User: A tyrosine stands on a strand of my target, a DUF3224 domain-containing protein, facing a helix of a 94-residue minibinder.

The target is: MRSTAAPDVLPSPFALTMPTEGVIMTDTADRIHATGHIEVRSYEPAPYDEPSDGPTLVEIRVSETFSGDIQAEGSVRFLQSVRSDGSASFVGLERVTGSIGDRSGSFTLQDQGTLDGSTVSGIWFVIPRSGTGQLVGLRGEGGFTAQLGQNAEITLDYWFEE

The starting binder is: MTRKEQLLRAAEVVKNVIEQSENLNSLLIRMAQPARYIGVFARLNGLTELYEMQEKYMEGKKEAEAGGKDFEQMIEIALELRDVILKTADEVND

Co-folded model of the target and the binder:
Amino acid sequence: MRSTAAPDVLPSPFALTMPTEGVIMTDTADRIHATGHIEVRSYEPAPYDEPSDGPTLVEIRVSETFSGDIQAEGSVRFLQSVRSDGSASFVGLERVTGSIGDRSGSFTLQDQGTLDGSTVSGIWFVIPRSGTGQLVGLRGEGGFTAQLGQNAEITLDYWFEE
Amino acid sequence: MTRKEQLLRAAEVVKNVIEQSENLNSLLIRMAQPARYIGVFARLNGLTELYEMQEKYMEGKKEAEAGGKDFEQMIEIALELRDVILKTADEVND
Repeated sequence: MRSTAAPDVLPSPFALTMPTEGVIMTDTADRIHATGHIEVRSYEPAPYDEPSDGPTLVEIRVSETFSGDIQAEGSVRFLQSVRSDGSASFVGLERVTGSIGDRSGSFTLQDQGTLDGSTVSGIWFVIPRSGTGQLVGLRGEGGFTAQLGQNAEITLDYWFEE
Repeated sequence: MTRKEQLLRAAEVVKNVIEQSENLNSLLIRMAQPARYIGVFARLNGLTELYEMQEKYMEGKKEAEAGGKDFEQMIEIALELRDVILKTADEVND
């Protein structure tokens, strides 16, 4: 009789961890929890690698509006790998311009996520030292979820260095 | 998830987009991602009728962007796409 107890599937990298800075004993008690929504304003997919065998690779340019605790406009480019079963994985870089709470400026998010079934989900973090204006020193980690074709729900737990 | 289940979910996505879209621009924006996934899925799985219907949708979108189709015309094409998704779901063997 053959053993079937061996685990050979790991959780999605997005389900395992948020990026950490390796900084110990930092400001976790000072984090502010932001929530909000994203409405897409434009969505421009451009497949760039469509092999006969294997996933299709797509560059996607998106503009979007943040509402809620973040009031801003975002501009993001995703790179997405789409499998034959319709599932996908993606990464992206997004510039966000507007406000968080009563502070205004801009910052960059690094996004990563998946499409499984009809659900898009992912995590993001504020790229260190990307903040401008009143957002200089901004750090943050969070995520997003949406059904295909619908607005996303988002979170960002943020703090300020210095 | 089976191909049938994926197709049934895709049909539900299209239905929800149609119901939630208030004007042409909203419809075109909200359909862009679903239409792309439907097209890639159909191509990779050899689902020829569905792929051709998705291409018909994309041609309609180009015409709408150029001012050649209005909201009601694009709703009709999106509904036709949904019907073909459902037909395809009934035809696949998983």

How do they meet?

Reply: That tyrosine is target Y43. The binder's second helix lies across it and the strand residues V58, Q80, V82 and L115, while the first helix reaches the target loops holding G117 and L148. All structures and binding effects here are inferred by computation, not measured. Each round is compared with the baseline, the best design so far.

User: What do R30D and Q33R do together in the second helix?

Reply: The pair is predicted to be strongly deleterious, so the start remains the baseline. Binder R30 hydrogen-bonds to the backbone of target G149, and binder Q33 rests against target Y43 and L148. The variant cannot be placed reliably, and neither swap can be blamed alone.

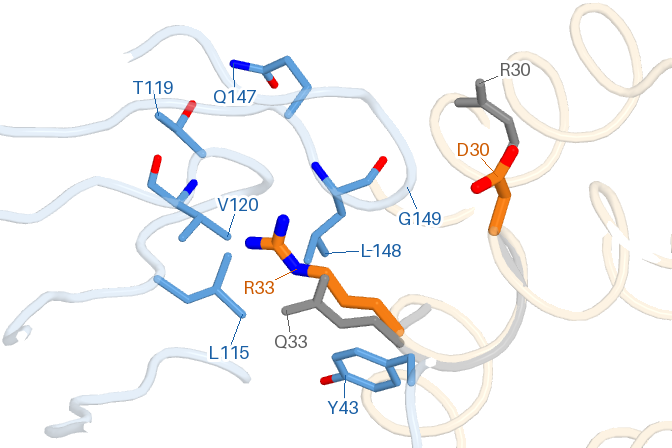
R30D and Q33R overlaid on the earlier pose near target Y43, L148 and G149, with old side chains gray, new ones orange and target residues blue. The close-ups each come from a single predicted structure, whose polar contacts are dashed; the text goes by what most predictions agree on, which may be fewer bonds.

User: And Q33Y alone?

Reply: It is predicted to be harmful and is dropped. No dependable pose emerges, but a tyrosine ring may be too bulky for the space glutamine occupies beside target Y43 and L148.

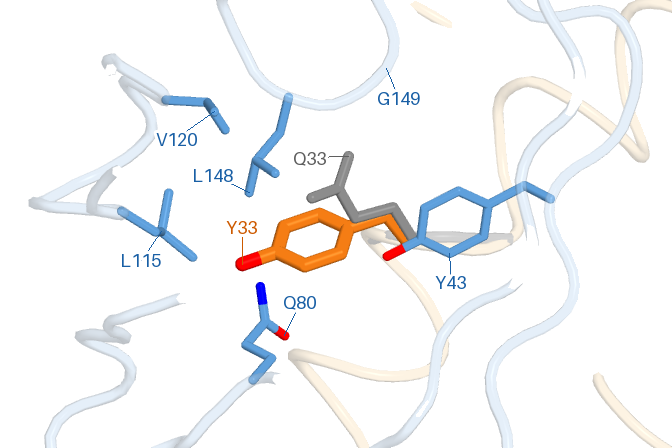
Q33Y overlaid on the earlier pose, near target Y43 and L148.

User: What about R36I with R43H, further along that helix?

Reply: This round is predicted to be deleterious, leaving the baseline unchanged. Binder R36 lies against target P45 and V58, while binder R43 forms a salt bridge with target E50 and a hydrogen bond with T56. A shorter, mostly uncharged histidine would probably lose that bridge, though the variant's placement is uncertain and either swap could matter.

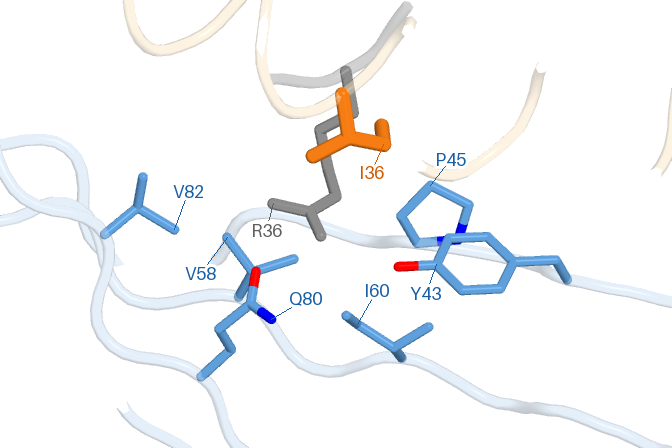
R36I beside target Y43, P45 and V58.

User: How does M1H fare, at the binder's N-terminus?

Reply: M1H is predicted to be beneficial and joins the baseline. Methionine only grazes target G117, whereas histidine hydrogen-bonds to target D116. A polar ring plausibly suits that acidic neighbor better.

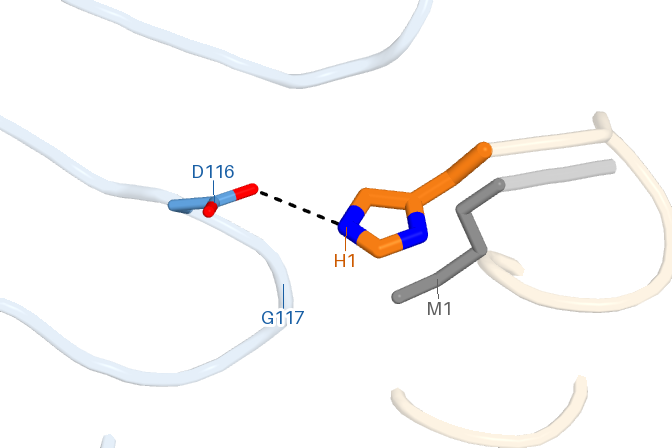
M1H beside target D116 and G117.

User: What happens with L44Q, late in the second helix?

Reply: The swap is predicted to be neutral and is not kept. Leucine touches target V82 and S84, and glutamine retains only S84. Elsewhere, binder R30 gains contact with target G149 and a hydrogen bond to N151, while binder P34, F41 and R43 lose some packing. These shifts may cancel.

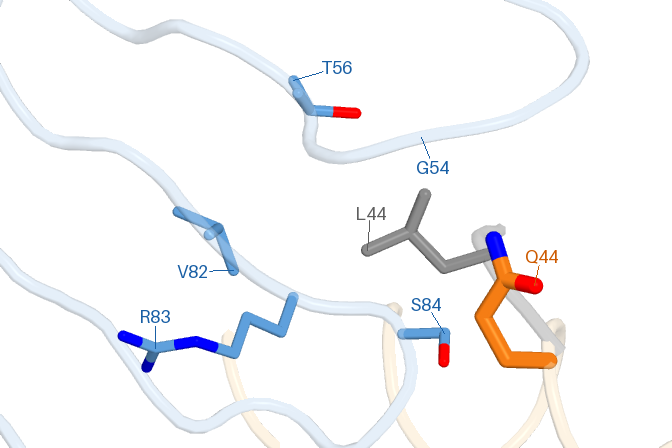
L44Q near target V82, R83 and S84.

User: And Y37H, in the middle of that helix?

Reply: It is predicted to be harmless, with no gain, so tyrosine stays. In this baseline, binder Y37 sits against target G86, L115 and L148. Histidine gives up L148 but keeps the others and hydrogen-bonds to the G86 backbone, which may compensate for its smaller ring.

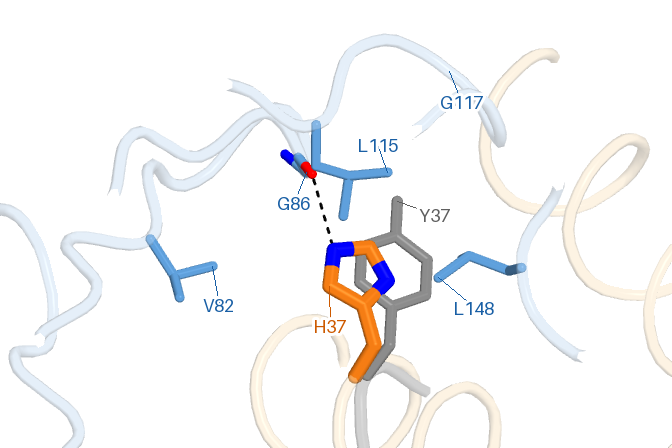
Y37H among target G86, L115 and L148.

User: What comes of pairing R9P with R43D?

Reply: Together they are predicted to be harmful, and both are discarded. In the first helix, binder R9 leans on target G117, whereas proline only brushes S118 and may distort the helix. Aspartate at binder position 43 loses the links to target E50 and T56, and its charge could repel E50. Binder F41 also slips off target G86.

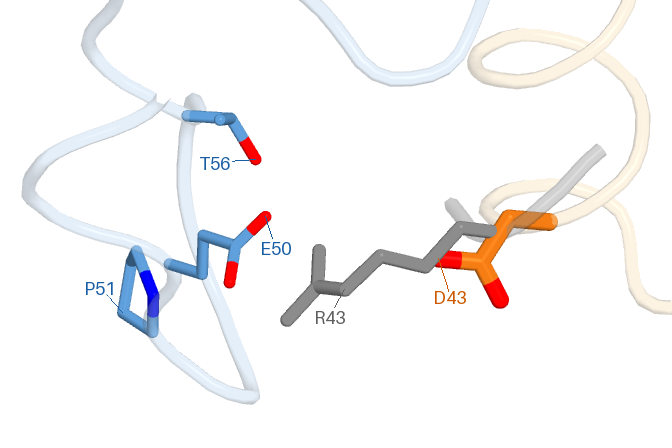
R43D near target E50, P51 and T56.

User: How about Y37D with R43H?

Reply: That combination is predicted to be severely deleterious, and the baseline stands. No trustworthy pose is available. Aspartate would put a charge against the target's nonpolar L115 and L148, and histidine may weaken the pairing with target E50, but the effects cannot be separated.

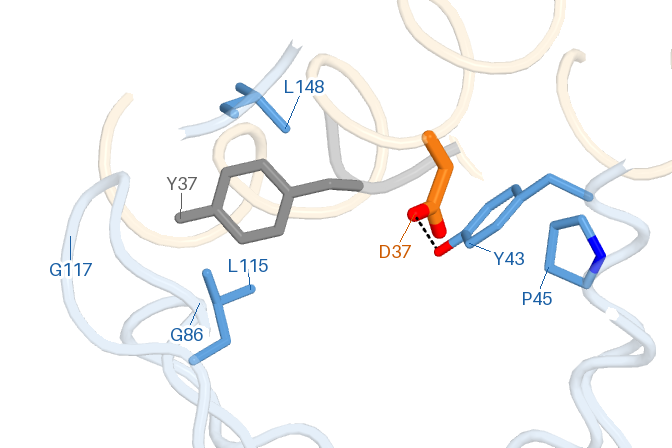
Y37D near target G86, L115 and L148.

User: And Q33F with F41Y?

Reply: These swaps are predicted to be very harmful and are left behind. In the baseline, binder Q33 meets target Y43, and binder F41 covers target D85 and G86. The variant's position is unresolved. Crowding at position 33 would fit the arginine and tyrosine results, although the new hydroxyl at 41 may contribute.

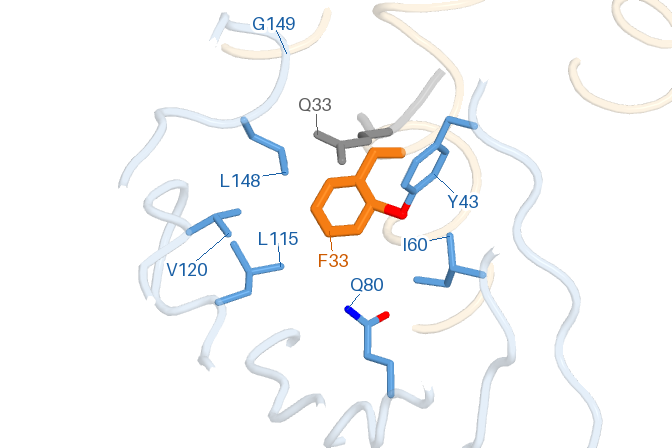
Q33F near target Y43, Q80 and L148.

User: What does H1L do?

Reply: Leucine is predicted to be deleterious, so histidine remains. The hydrogen bond to target D116 gives way to a faint touch on G117, much as with methionine. This supports the inference that the polar interaction is what helps here.

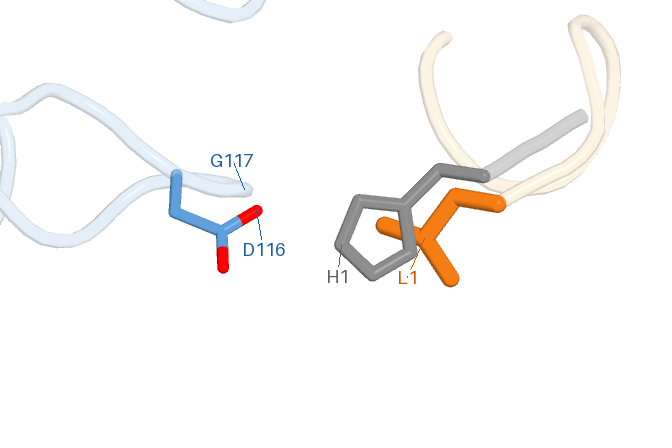
H1L beside target D116 and G117.

User: What about R30K?

Reply: The effect is predicted to be neutral, and arginine is retained. Lysine loses the hydrogen bond to the target's G149 backbone and only skims G149 and N151. That bond therefore seems dispensable, at least when the positive charge is preserved.

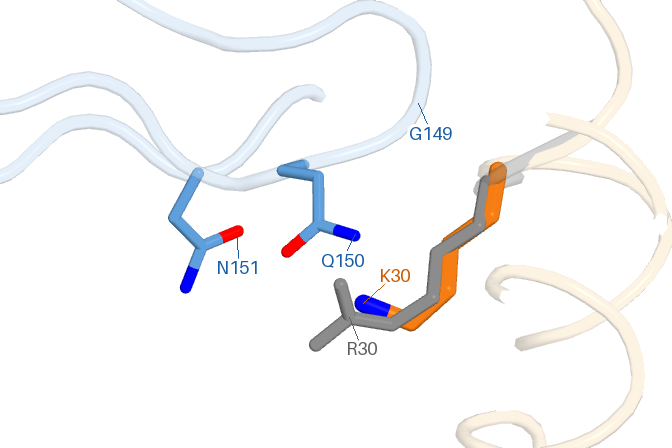
R30K near target G149, Q150 and N151.

User: And R36H?

Reply: This swap is predicted to be strongly beneficial and enters the baseline. Arginine was touching only target P45. Histidine nestles against target Y43, P45 and V58 and hydrogen-bonds to Q80. Binder Y37 also gains packing and a hydrogen bond with Q80, though it leaves target G86, and binder P34 leaves target L148 and G149. A compact polar ring appears to fit these strands better than a long charged chain.

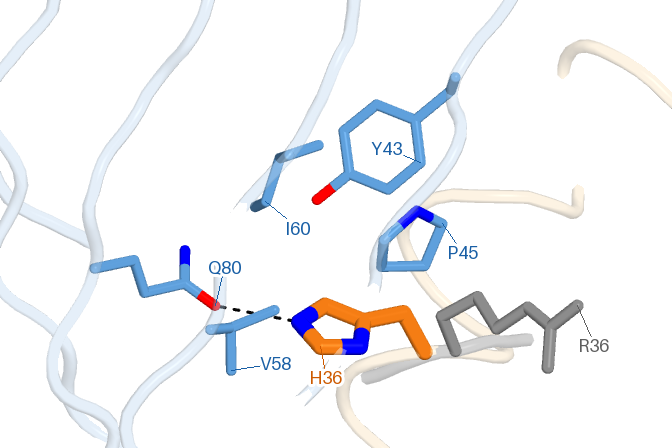
R36H among target Y43, P45, V58 and Q80.

User: How do R43Q and N45Q fare together?

Reply: They are predicted to be highly deleterious, and neither is adopted. Binder Q45 keeps asparagine's hydrogen bond to the target's S84 backbone, but binder Q43 hardly reaches target E50 and loses the bond to T56. Binder F41 and L44 also lose contact with target G86 and R83, respectively. The missing salt bridge is a likely cause, though this round does not isolate it.

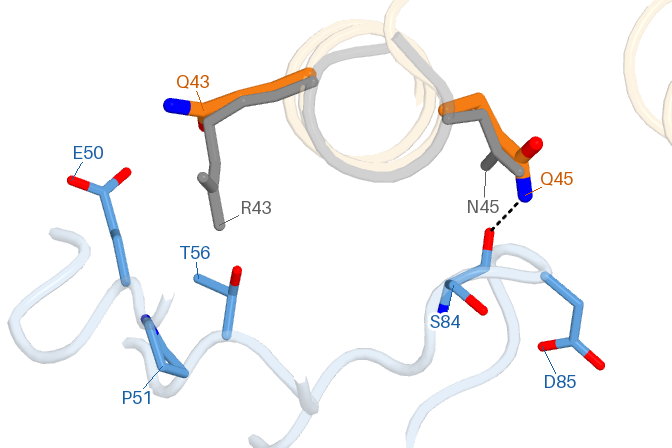
R43Q and N45Q near target E50, T56 and S84.

User: What about R9I with A10Y, in the first helix?

Reply: The pair is predicted to be helpful, and both carry forward. Isoleucine extends arginine's contact with target G117 to S118. Tyrosine lightly touches target G86 and L148, where alanine had no lasting contact. Binder Q6 now rests on target G117 and bonds to its backbone, while binder Q33 bonds to the backbone of target G149. A closer fit to these loops may explain the gain, but neither swap earns the credit alone.

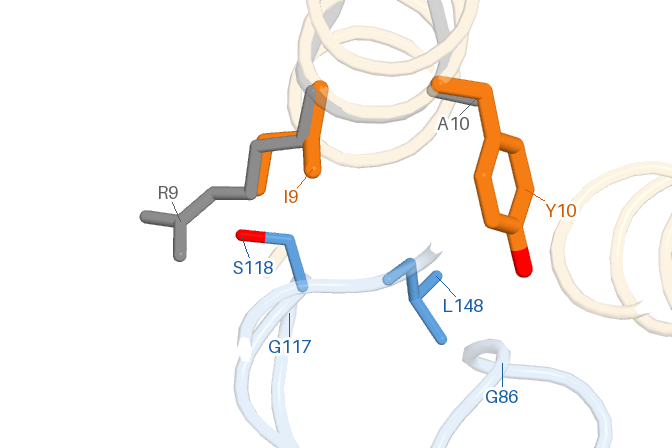
R9I and A10Y near target G86, G117, S118 and L148.

User: And Q6M with Y37F?

Reply: This round is predicted to be very harmful, so the baseline holds. The binder adopts a different pose, with its M6 against target Y48 and L79 and its F37 against target L79, Q80 and S81. Neither new side chain can make the former hydrogen bonds, to target G117 and Q80 respectively, which may have helped set the binder's position.

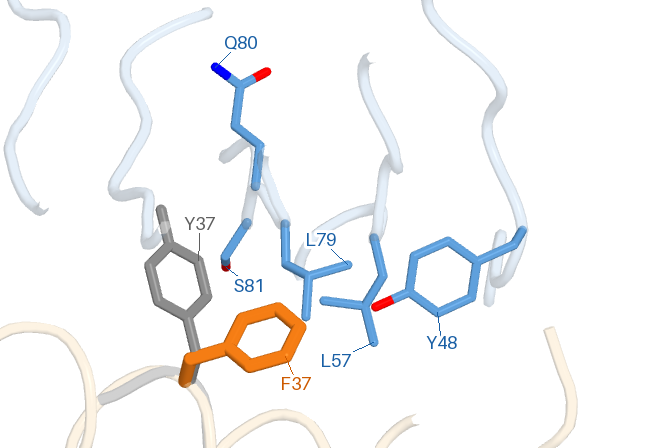
Y37F near target L79, Q80 and S81, with the old binder overlaid on the new pose.

User: Which design is best overall?

Reply: The one carrying M1H, R9I, A10Y and R36H, a set predicted to be strongly beneficial relative to the start, with a confidently modelled interface.

Its sequence is: HTRKEQLLIYAEVVKNVIEQSENLNSLLIRMAQPAHYIGVFARLNGLTELYEMQEKYMEGKKEAEAGGKDFEQMIEIALELRDVILKTADEVND

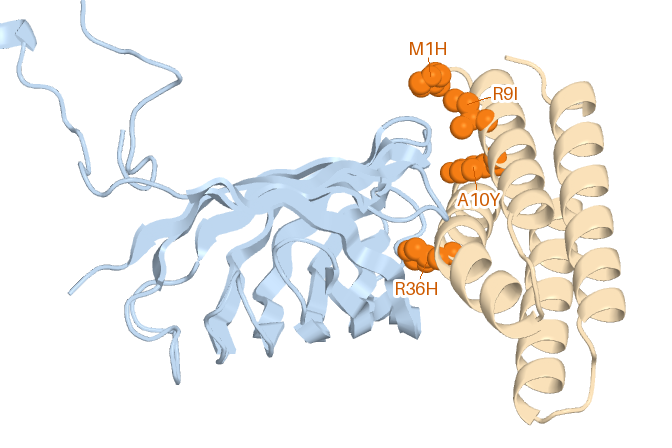
The final complex, with the target pale blue, the binder pale orange and side chains that differ from the start as orange spheres.

User: So what does this target want from a binder?

Reply: The predictions favor rings that can hydrogen-bond at the center of the second helix. Binder H36 and Y37 both bond to target Q80 while covering the surface from Y43 and V58 to L115 and L148. Beside them, glutamine suits binder position 33, and arginine at 43 supplies a positive partner for target E50, although it is only ever replaced alongside another swap.

Toward the loops, the models favor binder Q6 for its backbone hydrogen bond, and I9 together with Y10. Histidine is preferred at position 1, though its bond to target D116 is not among the final model's steady contacts. Binder positions 30 and 44 tolerate lysine and glutamine, respectively.

The predictions argue against bulky side chains at binder position 33 and nonpolar ones at 1. More tentatively, since the evidence comes from paired swaps, they disfavor proline at 9, aspartate at 30 or 37, losing the positive charge at 43, and removing the hydrogen-bonding groups at 6 and 37 together.